Designing a minibinder against an OB-fold protein

The target is an OB-fold nucleic acid binding domain-containing protein from unclassified Bdellovibrionales.

Target sequence: MKASKLNVVTGILSPISWNTNNEVVEYSVYTDKDEDILLKGKNLDSNFRFFKNQKVKVSGNFLSSSSDLRVFQASRIEKSDDTV

Starting binder sequence: QSEDYLEIEYDYELAHLRRKARKLSKSKRKIIREFLNYIVNSGLSREEQIAILKELEEFIDALEKEEEEEEEEAQ

Here is the predicted structure of the unmutated complex.
Amino acid sequence: MKASKLNVVTGILSPISWNTNNEVVEYSVYTDKDEDILLKGKNLDSNFRFFKNQKVKVSGNFLSSSSDLRVFQASRIEKSDDTV
Amino acid sequence: QSEDYLEIEYDYELAHLRRKARKLSKSKRKIIREFLNYIVNSGLSREEQIAILKELEEFIDALEKEEEEEEEEAQ
């Protein structure tokens, strides 16, 4: 089975929507161009909470979406070492 | 408990301000982003950080009104 090439997005991992209990239900990567790239990712909820409000690199693939936001299916998230 | 409430308010305030600043010029947006990062990494308590974020919101509001007035006068 061939490995797919993954895209990478970089930015601040930011909450973007909340449920009626005020719990975060969606996260985005907020880029240095002030764009929210909406994240999807099964089994990554704990990673999203851990990296919340930190600069991250997220590997995955863009999804087709009817929304105003680009949607990115995350496979891996790690802290970005960009100190500048 | 009280920790859960503070974390909810904190998440909301940070996310809110990050996006509220989008109405400002590019240079001001960059400054606000850098200041938010500074606050997050400051070592202050969540309660102290929230208080600073609320003051920053008022400042951003004032900057937004100033830019709107300048645009109207420049016509």

Every structure and every judgment about binding here is computed rather than measured.

1. The first edit is L to G at binder position 14, and for predicted binding it is highly detrimental. In the starting design, L14 sits in helix 1 and rests against the target's N53. With glycine there, the binder cannot be placed on the target with confidence. Glycine has no side chain to pack and makes a helix more flexible, so the loss may reflect a missing contact, a less stable helix, or both. The starting sequence remains the working design.

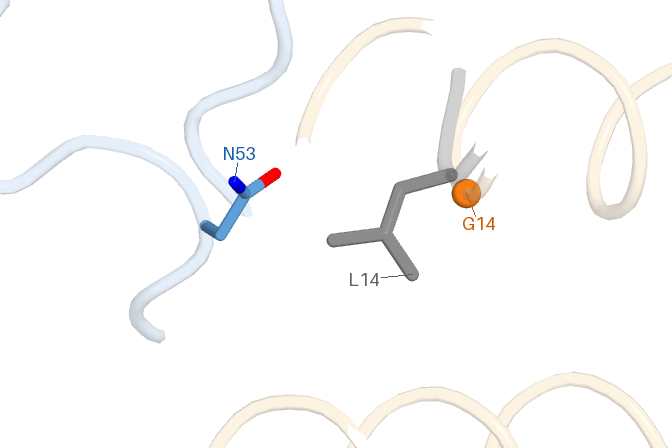
L to G at position 14, laid onto the earlier design's pose near target N53, with the old side chain in gray, the new residue in orange and the target's residues in blue. Each close-up shows one of several predicted models, with close polar atoms joined by dashes; only those that persist from model to model count as bonds in the text.

2. With E to D at position 7, the modelled interface is worse than that of the working design. The binder's E7, in helix 1, forms a salt bridge with the target's K52, whereas the variant has no reliable bound arrangement. Aspartate keeps the negative charge but is one carbon shorter and less comfortable in a helix, which suggests that charge alone is not enough here. E7 stays.

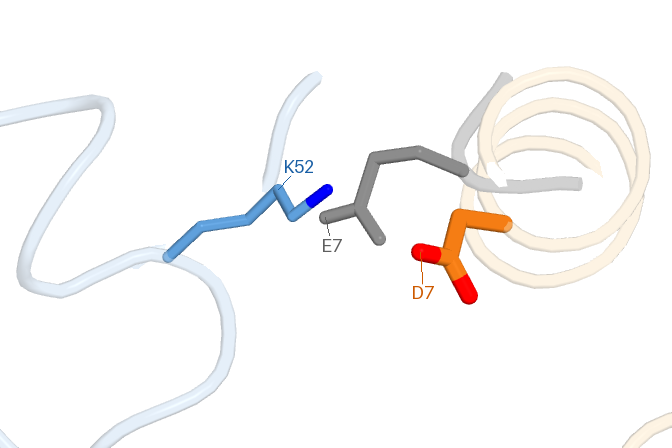
E to D at position 7, with target K52.

3. The variant with R to A at position 19 has a looser predicted grip on the target. From helix 1, the binder's R19 hydrogen bonds to target S14, S28 and the backbone of P15, and forms a salt bridge with target D36. Arginine's broad, charged tip can serve several partners at once, and alanine's methyl group can replace none of these bonds. That probably explains why the variant's placement becomes uncertain. The edit is dropped.

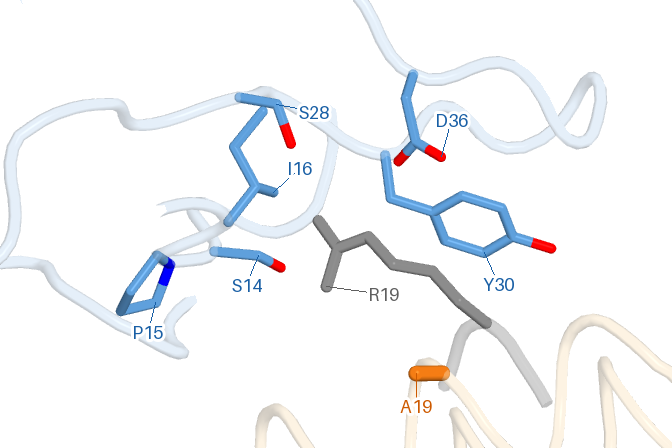
R to A at position 19, among target residues including S14, P15, S28 and D36.

4. The prediction is that R to D at position 18 greatly weakens binding. The binder's R18, also in helix 1, lies against target I12 and Y30, with a backbone hydrogen bond to Y30. The variant yields no trustworthy complex. Aspartate lacks the long chain that lets arginine cover nonpolar surface, and it brings negative charge toward a face of the target that already carries D34 and D36. Either could contribute, and R18 is retained.

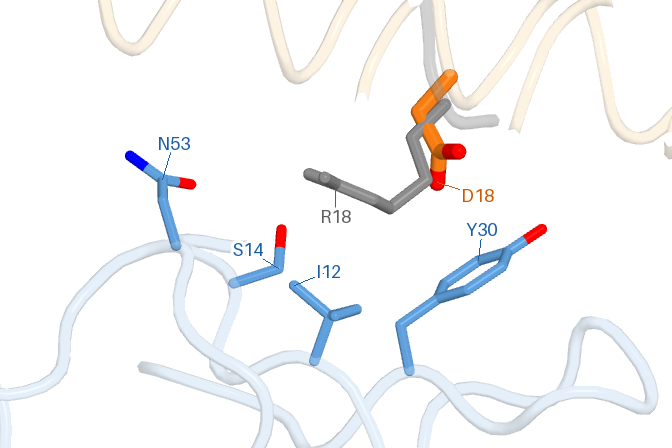
R to D at position 18, laid onto the earlier design's pose, with target I12, S14, Y30 and N53.

5. As far as modelled binding goes, D to K at position 11 is very harmful. In helix 1, the binder's D11 touches target P15 and K52 and pairs with the positive charge of that lysine. After the edit, no convincing binding mode emerges. A likely reason is that a longer, positive side chain beside target K52 turns attraction into repulsion. The working design is unchanged.

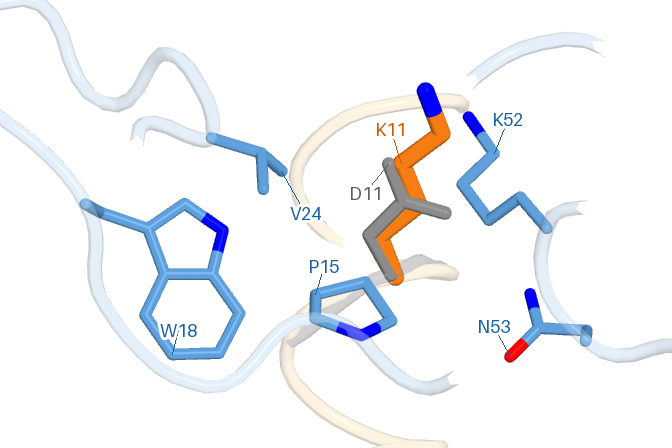
D to K at position 11, laid onto the earlier design's pose, with target residues including P15, K52 and N53.

6. With I to L at position 52, the computed interface is better than the working design's. This binder position is in helix 3, and neither side chain makes a lasting contact with the target. Elsewhere, binder D11 stops touching target P15, so the contacts do not explain the gain. Leucine generally suits a helix better than isoleucine, which branches close to the backbone, and an effect on the binder's own fold is possible. L52 is carried forward.

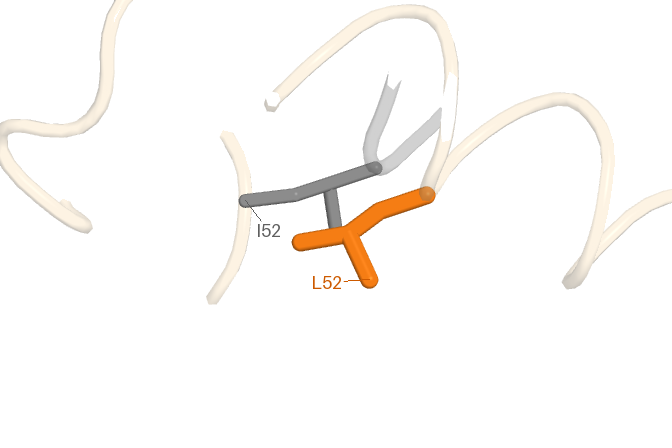
I to L at binder position 52, with no target residue close enough to be drawn.

7. This round combines R to H at position 18 with N to S at position 37, and the expected grip is far looser than before. Binder R18 had been lying against target I12 and Y30, while binder N37, in helix 2, has no persistent target partner at this stage. The variant cannot be positioned reliably. Round 4 makes the loss of arginine the natural suspect, since histidine is shorter and mostly uncharged, but the two edits cannot be separated. Neither is kept.

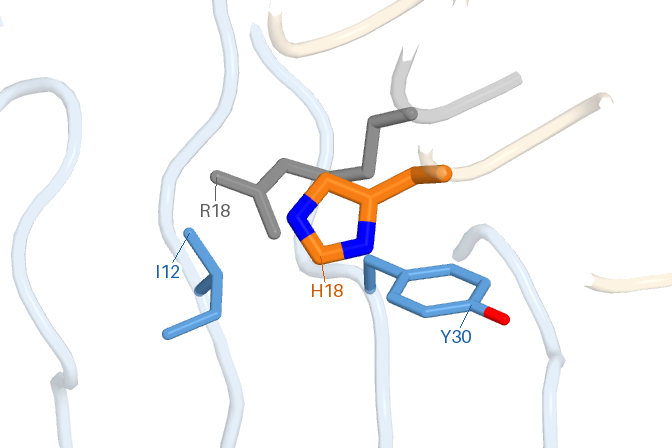
R to H at position 18, with target I12 and Y30.

8. Together, I to L at position 8 and N to L at position 41 are predicted to strengthen binding. In helix 1, binder L8 touches target N22, as isoleucine did. In helix 2, binder N41 had no regular partner, but L41 reaches target I12, pairing two hydrophobic side chains. Helix 1 contacts also shift: relative to the working design, E7 gains packing and a salt bridge with target K52, and D11 trades its packing on target K52 for target P15. Binder L14 and A15 lose contact with target N53 and W18, respectively. Covering I12 is a plausible source of the gain, though the credit belongs to the pair. Both edits enter the working design.

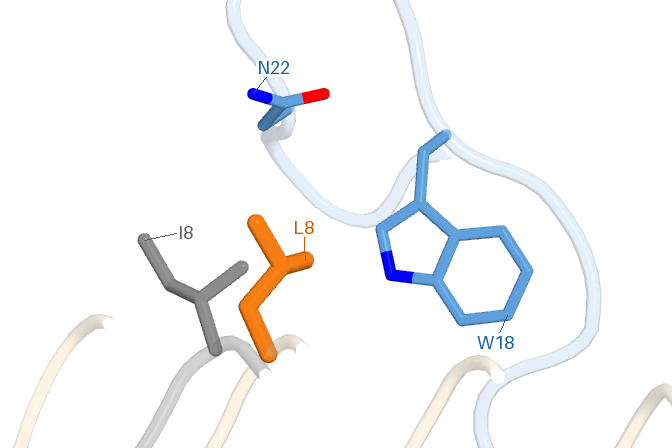
I to L at position 8, with target W18 and N22.

9. For predicted binding, Y to F at position 12 is roughly neutral. Both rings, projecting from helix 1, rest on the target's W18. Phenylalanine is tyrosine without the hydroxyl group, so that group appears to add little here. With no clear gain, the working design keeps Y12.

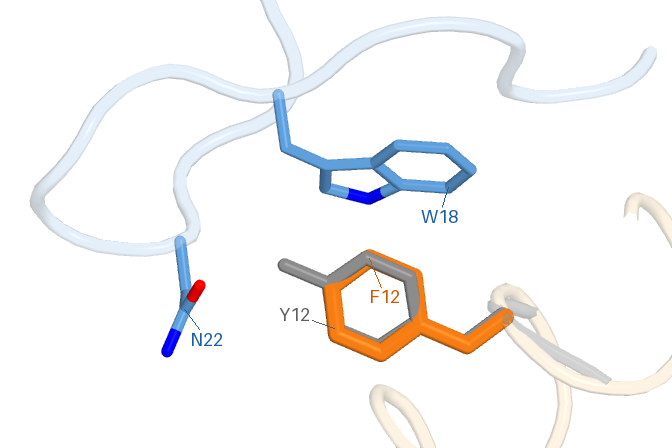
Y to F at position 12, with target W18 and N22.

10. With D to I at position 11 and L to K at position 41, the modelled interface is far worse than the working design's. Beforehand, binder D11 touches target P15 and forms a salt bridge with target K52, while binder L41 covers target I12. Afterward, the bound arrangement is too uncertain to read. Each edit looks like a mismatch: one puts a hydrophobic group beside a charge, and the other puts a charge against a hydrophobic group. Their shares of the loss are unknown, and both are discarded.

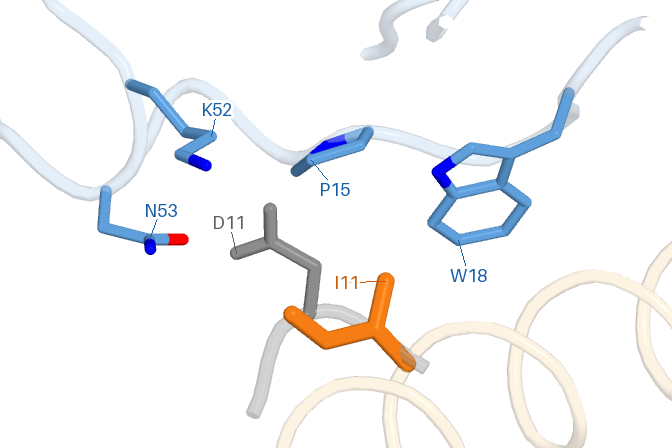
D to I at position 11, with target P15, W18, K52 and N53.

11. The variant with E to W at position 7 has a much looser computed hold on the target. Binder E7 both lies against target K52 and pairs with its charge, whereas tryptophan only grazes it. Binder D11 picks up packing against the same lysine, evidently without making up the difference. A large neutral ring seems a poor substitute for a flexible acid here. E7 stays.

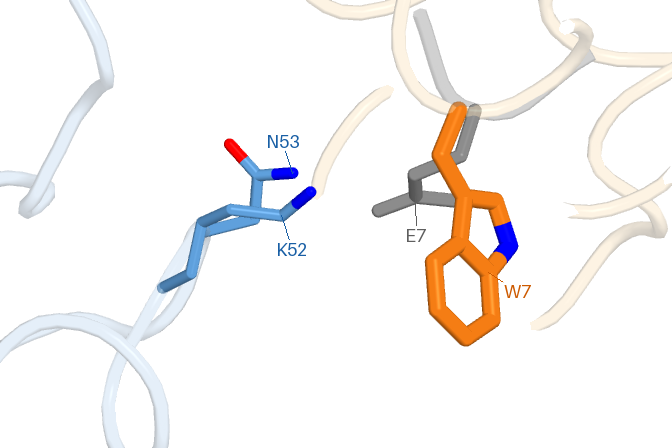
E to W at position 7, with target K52 and N53.

12. The expectation for Y to F at position 12 combined with R to M at position 33 is weaker binding. Binder F12 keeps the contact with target W18. In helix 2, binder R33 lies against target Y30, D32 and D34, hydrogen bonds to the backbone of D32 and forms a salt bridge with D34. Methionine retains only the Y30 contact. Elsewhere, binder R18 leaves target Y30, binder V40 leaves target I12, and binder R22 loses its hydrogen bond to the target's D34 backbone. Binder D11 and A15 gain packing on target K52 and W18, respectively. Because F12 alone is neutral in round 9, the loss probably comes from M33, which has length but neither charge nor hydrogen bond donors in its side chain. Both edits are dropped.

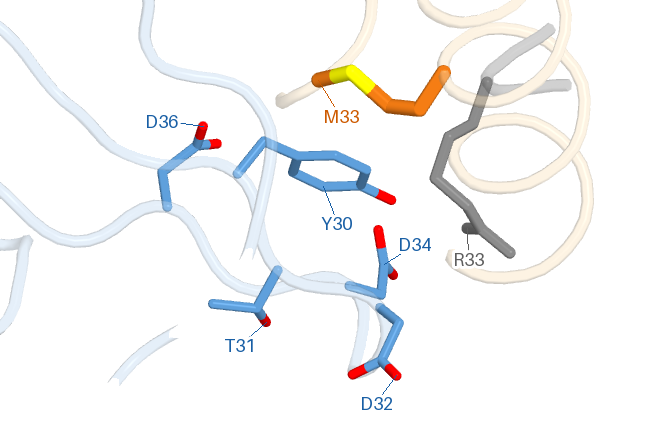
R to M at position 33, with target residues including Y30, D32 and D34.

13. As far as predicted binding goes, E to N at position 7 is detrimental. The binder's glutamate packs and forms a salt bridge with target K52, but the shorter, neutral asparagine makes no consistent target contact. Read alongside the aspartate and tryptophan results, this suggests that position 7 needs reach and negative charge together. The working design is unchanged.

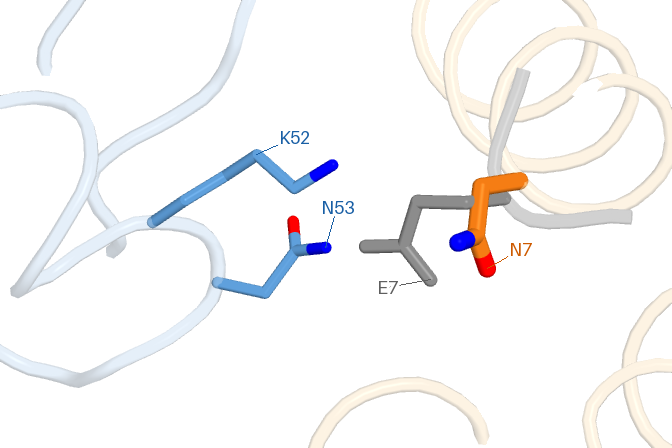
E to N at position 7, with target K52 and N53.

14. With Y to K at position 12, the predicted interface improves on the working design's. Binder K12 still lies against target W18 and adds a hydrogen bond to target N22. Lysine can do two jobs, laying its carbon chain along an aromatic ring while its amino group reaches a polar partner. Since tyrosine and phenylalanine offer only the packing and fare alike, the added bond is a reasonable explanation. K12 is carried forward.

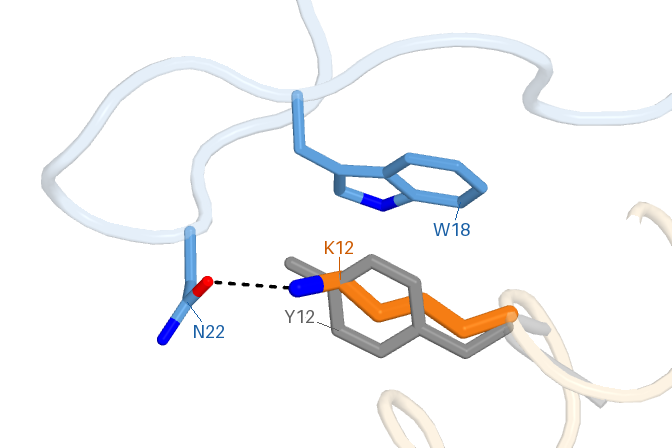
Y to K at position 12, with target W18 and N22.

15. The variant with L to V at position 41 has a far looser modelled grip. Binder L41 reaches target I12, while valine has no stable contact with the target. Its helix 2 neighbours N37 and V40 also lose touch with I12, although binder D11 gains packing on target K52 and a hydrogen bond to target N53. Valine is hydrophobic too, but shorter and less suited to a helix, so leucine's length and shape may help seat this whole stretch. L41 stays.

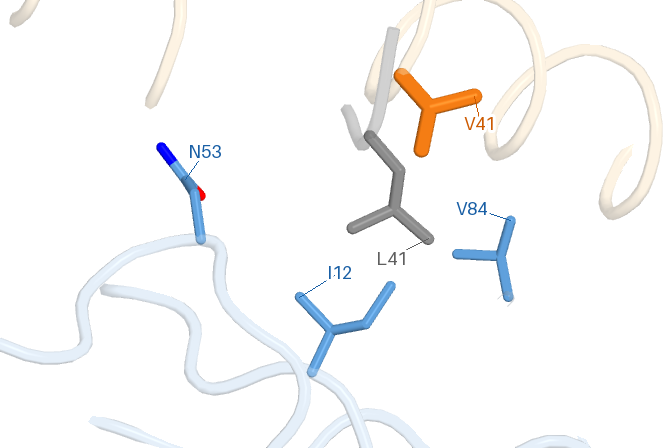
L to V at position 41, with target I12, N53 and V84.

16. The prediction is that D to N at position 11 leaves binding about unchanged. Binder N11 keeps the contact with target P15 and exchanges the salt bridge to target K52 for a hydrogen bond to target N53. Asparagine is nearly the same shape as aspartate, and its new bond may offset the lost one. Negative charge therefore seems optional at this position in the working design, which keeps D11.

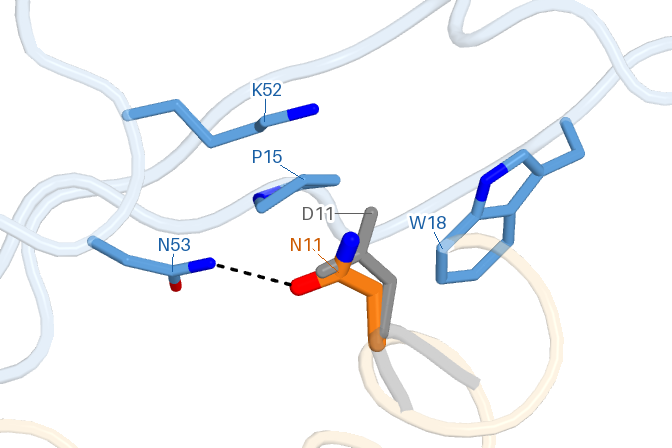
D to N at position 11, with target P15, W18, K52 and N53.

The best design overall is the one from round 14. It carries I to L at position 8, Y to K at position 12, N to L at position 41 and I to L at position 52. Its predicted binding is far better than that of the start, and its interface is modelled with confidence.

Final binder sequence: QSEDYLELEYDKELAHLRRKARKLSKSKRKIIREFLNYIVLSGLSREEQIALLKELEEFIDALEKEEEEEEEEAQ

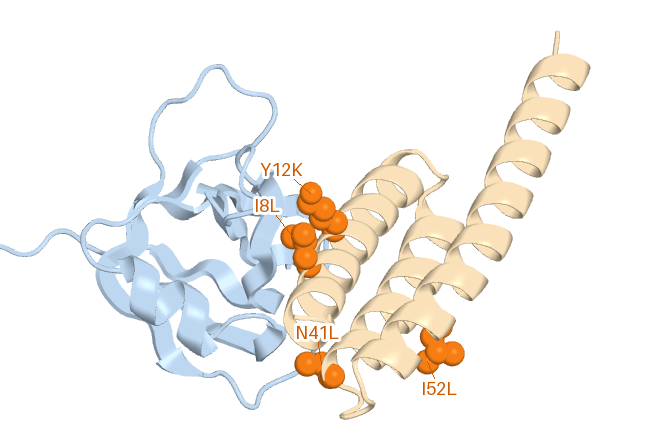
The whole final complex, with the target in pale blue, the binder in pale orange and the side chains that differ from the start as orange spheres.

The predictions favor a binder that meets this target with helices 1 and 2. Near target K52, they favor glutamate at binder position 7 and a small polar residue, aspartate or asparagine, at position 11. Target W18 and N22 are met by binder L8 and by position 12, where lysine's combination of packing and hydrogen bonding does better than an aromatic ring. Target I12 is covered by binder N37, V40 and L41, with leucine strongly preferred to valine at 41. Away from the interface, leucine is preferred to isoleucine at binder position 52.

Around target Y30, D34 and D36, the predictions favor arginines. In the final model, binder R18 engages target S14 and Y30, binder R22 pairs with target D36, and binder R29 and R33 pair with target D34, although positions 22 and 29 are never varied. Binder L14 and R19 are not among the final contacts, yet both are worth keeping, since glycine at 14 and alanine at 19 each weaken predicted binding in the starting design. The other changes to avoid are charge reversals at 11 or 18, a shorter or uncharged side chain at 7, a shorter one at 41 and, probably, the loss of arginine at 33.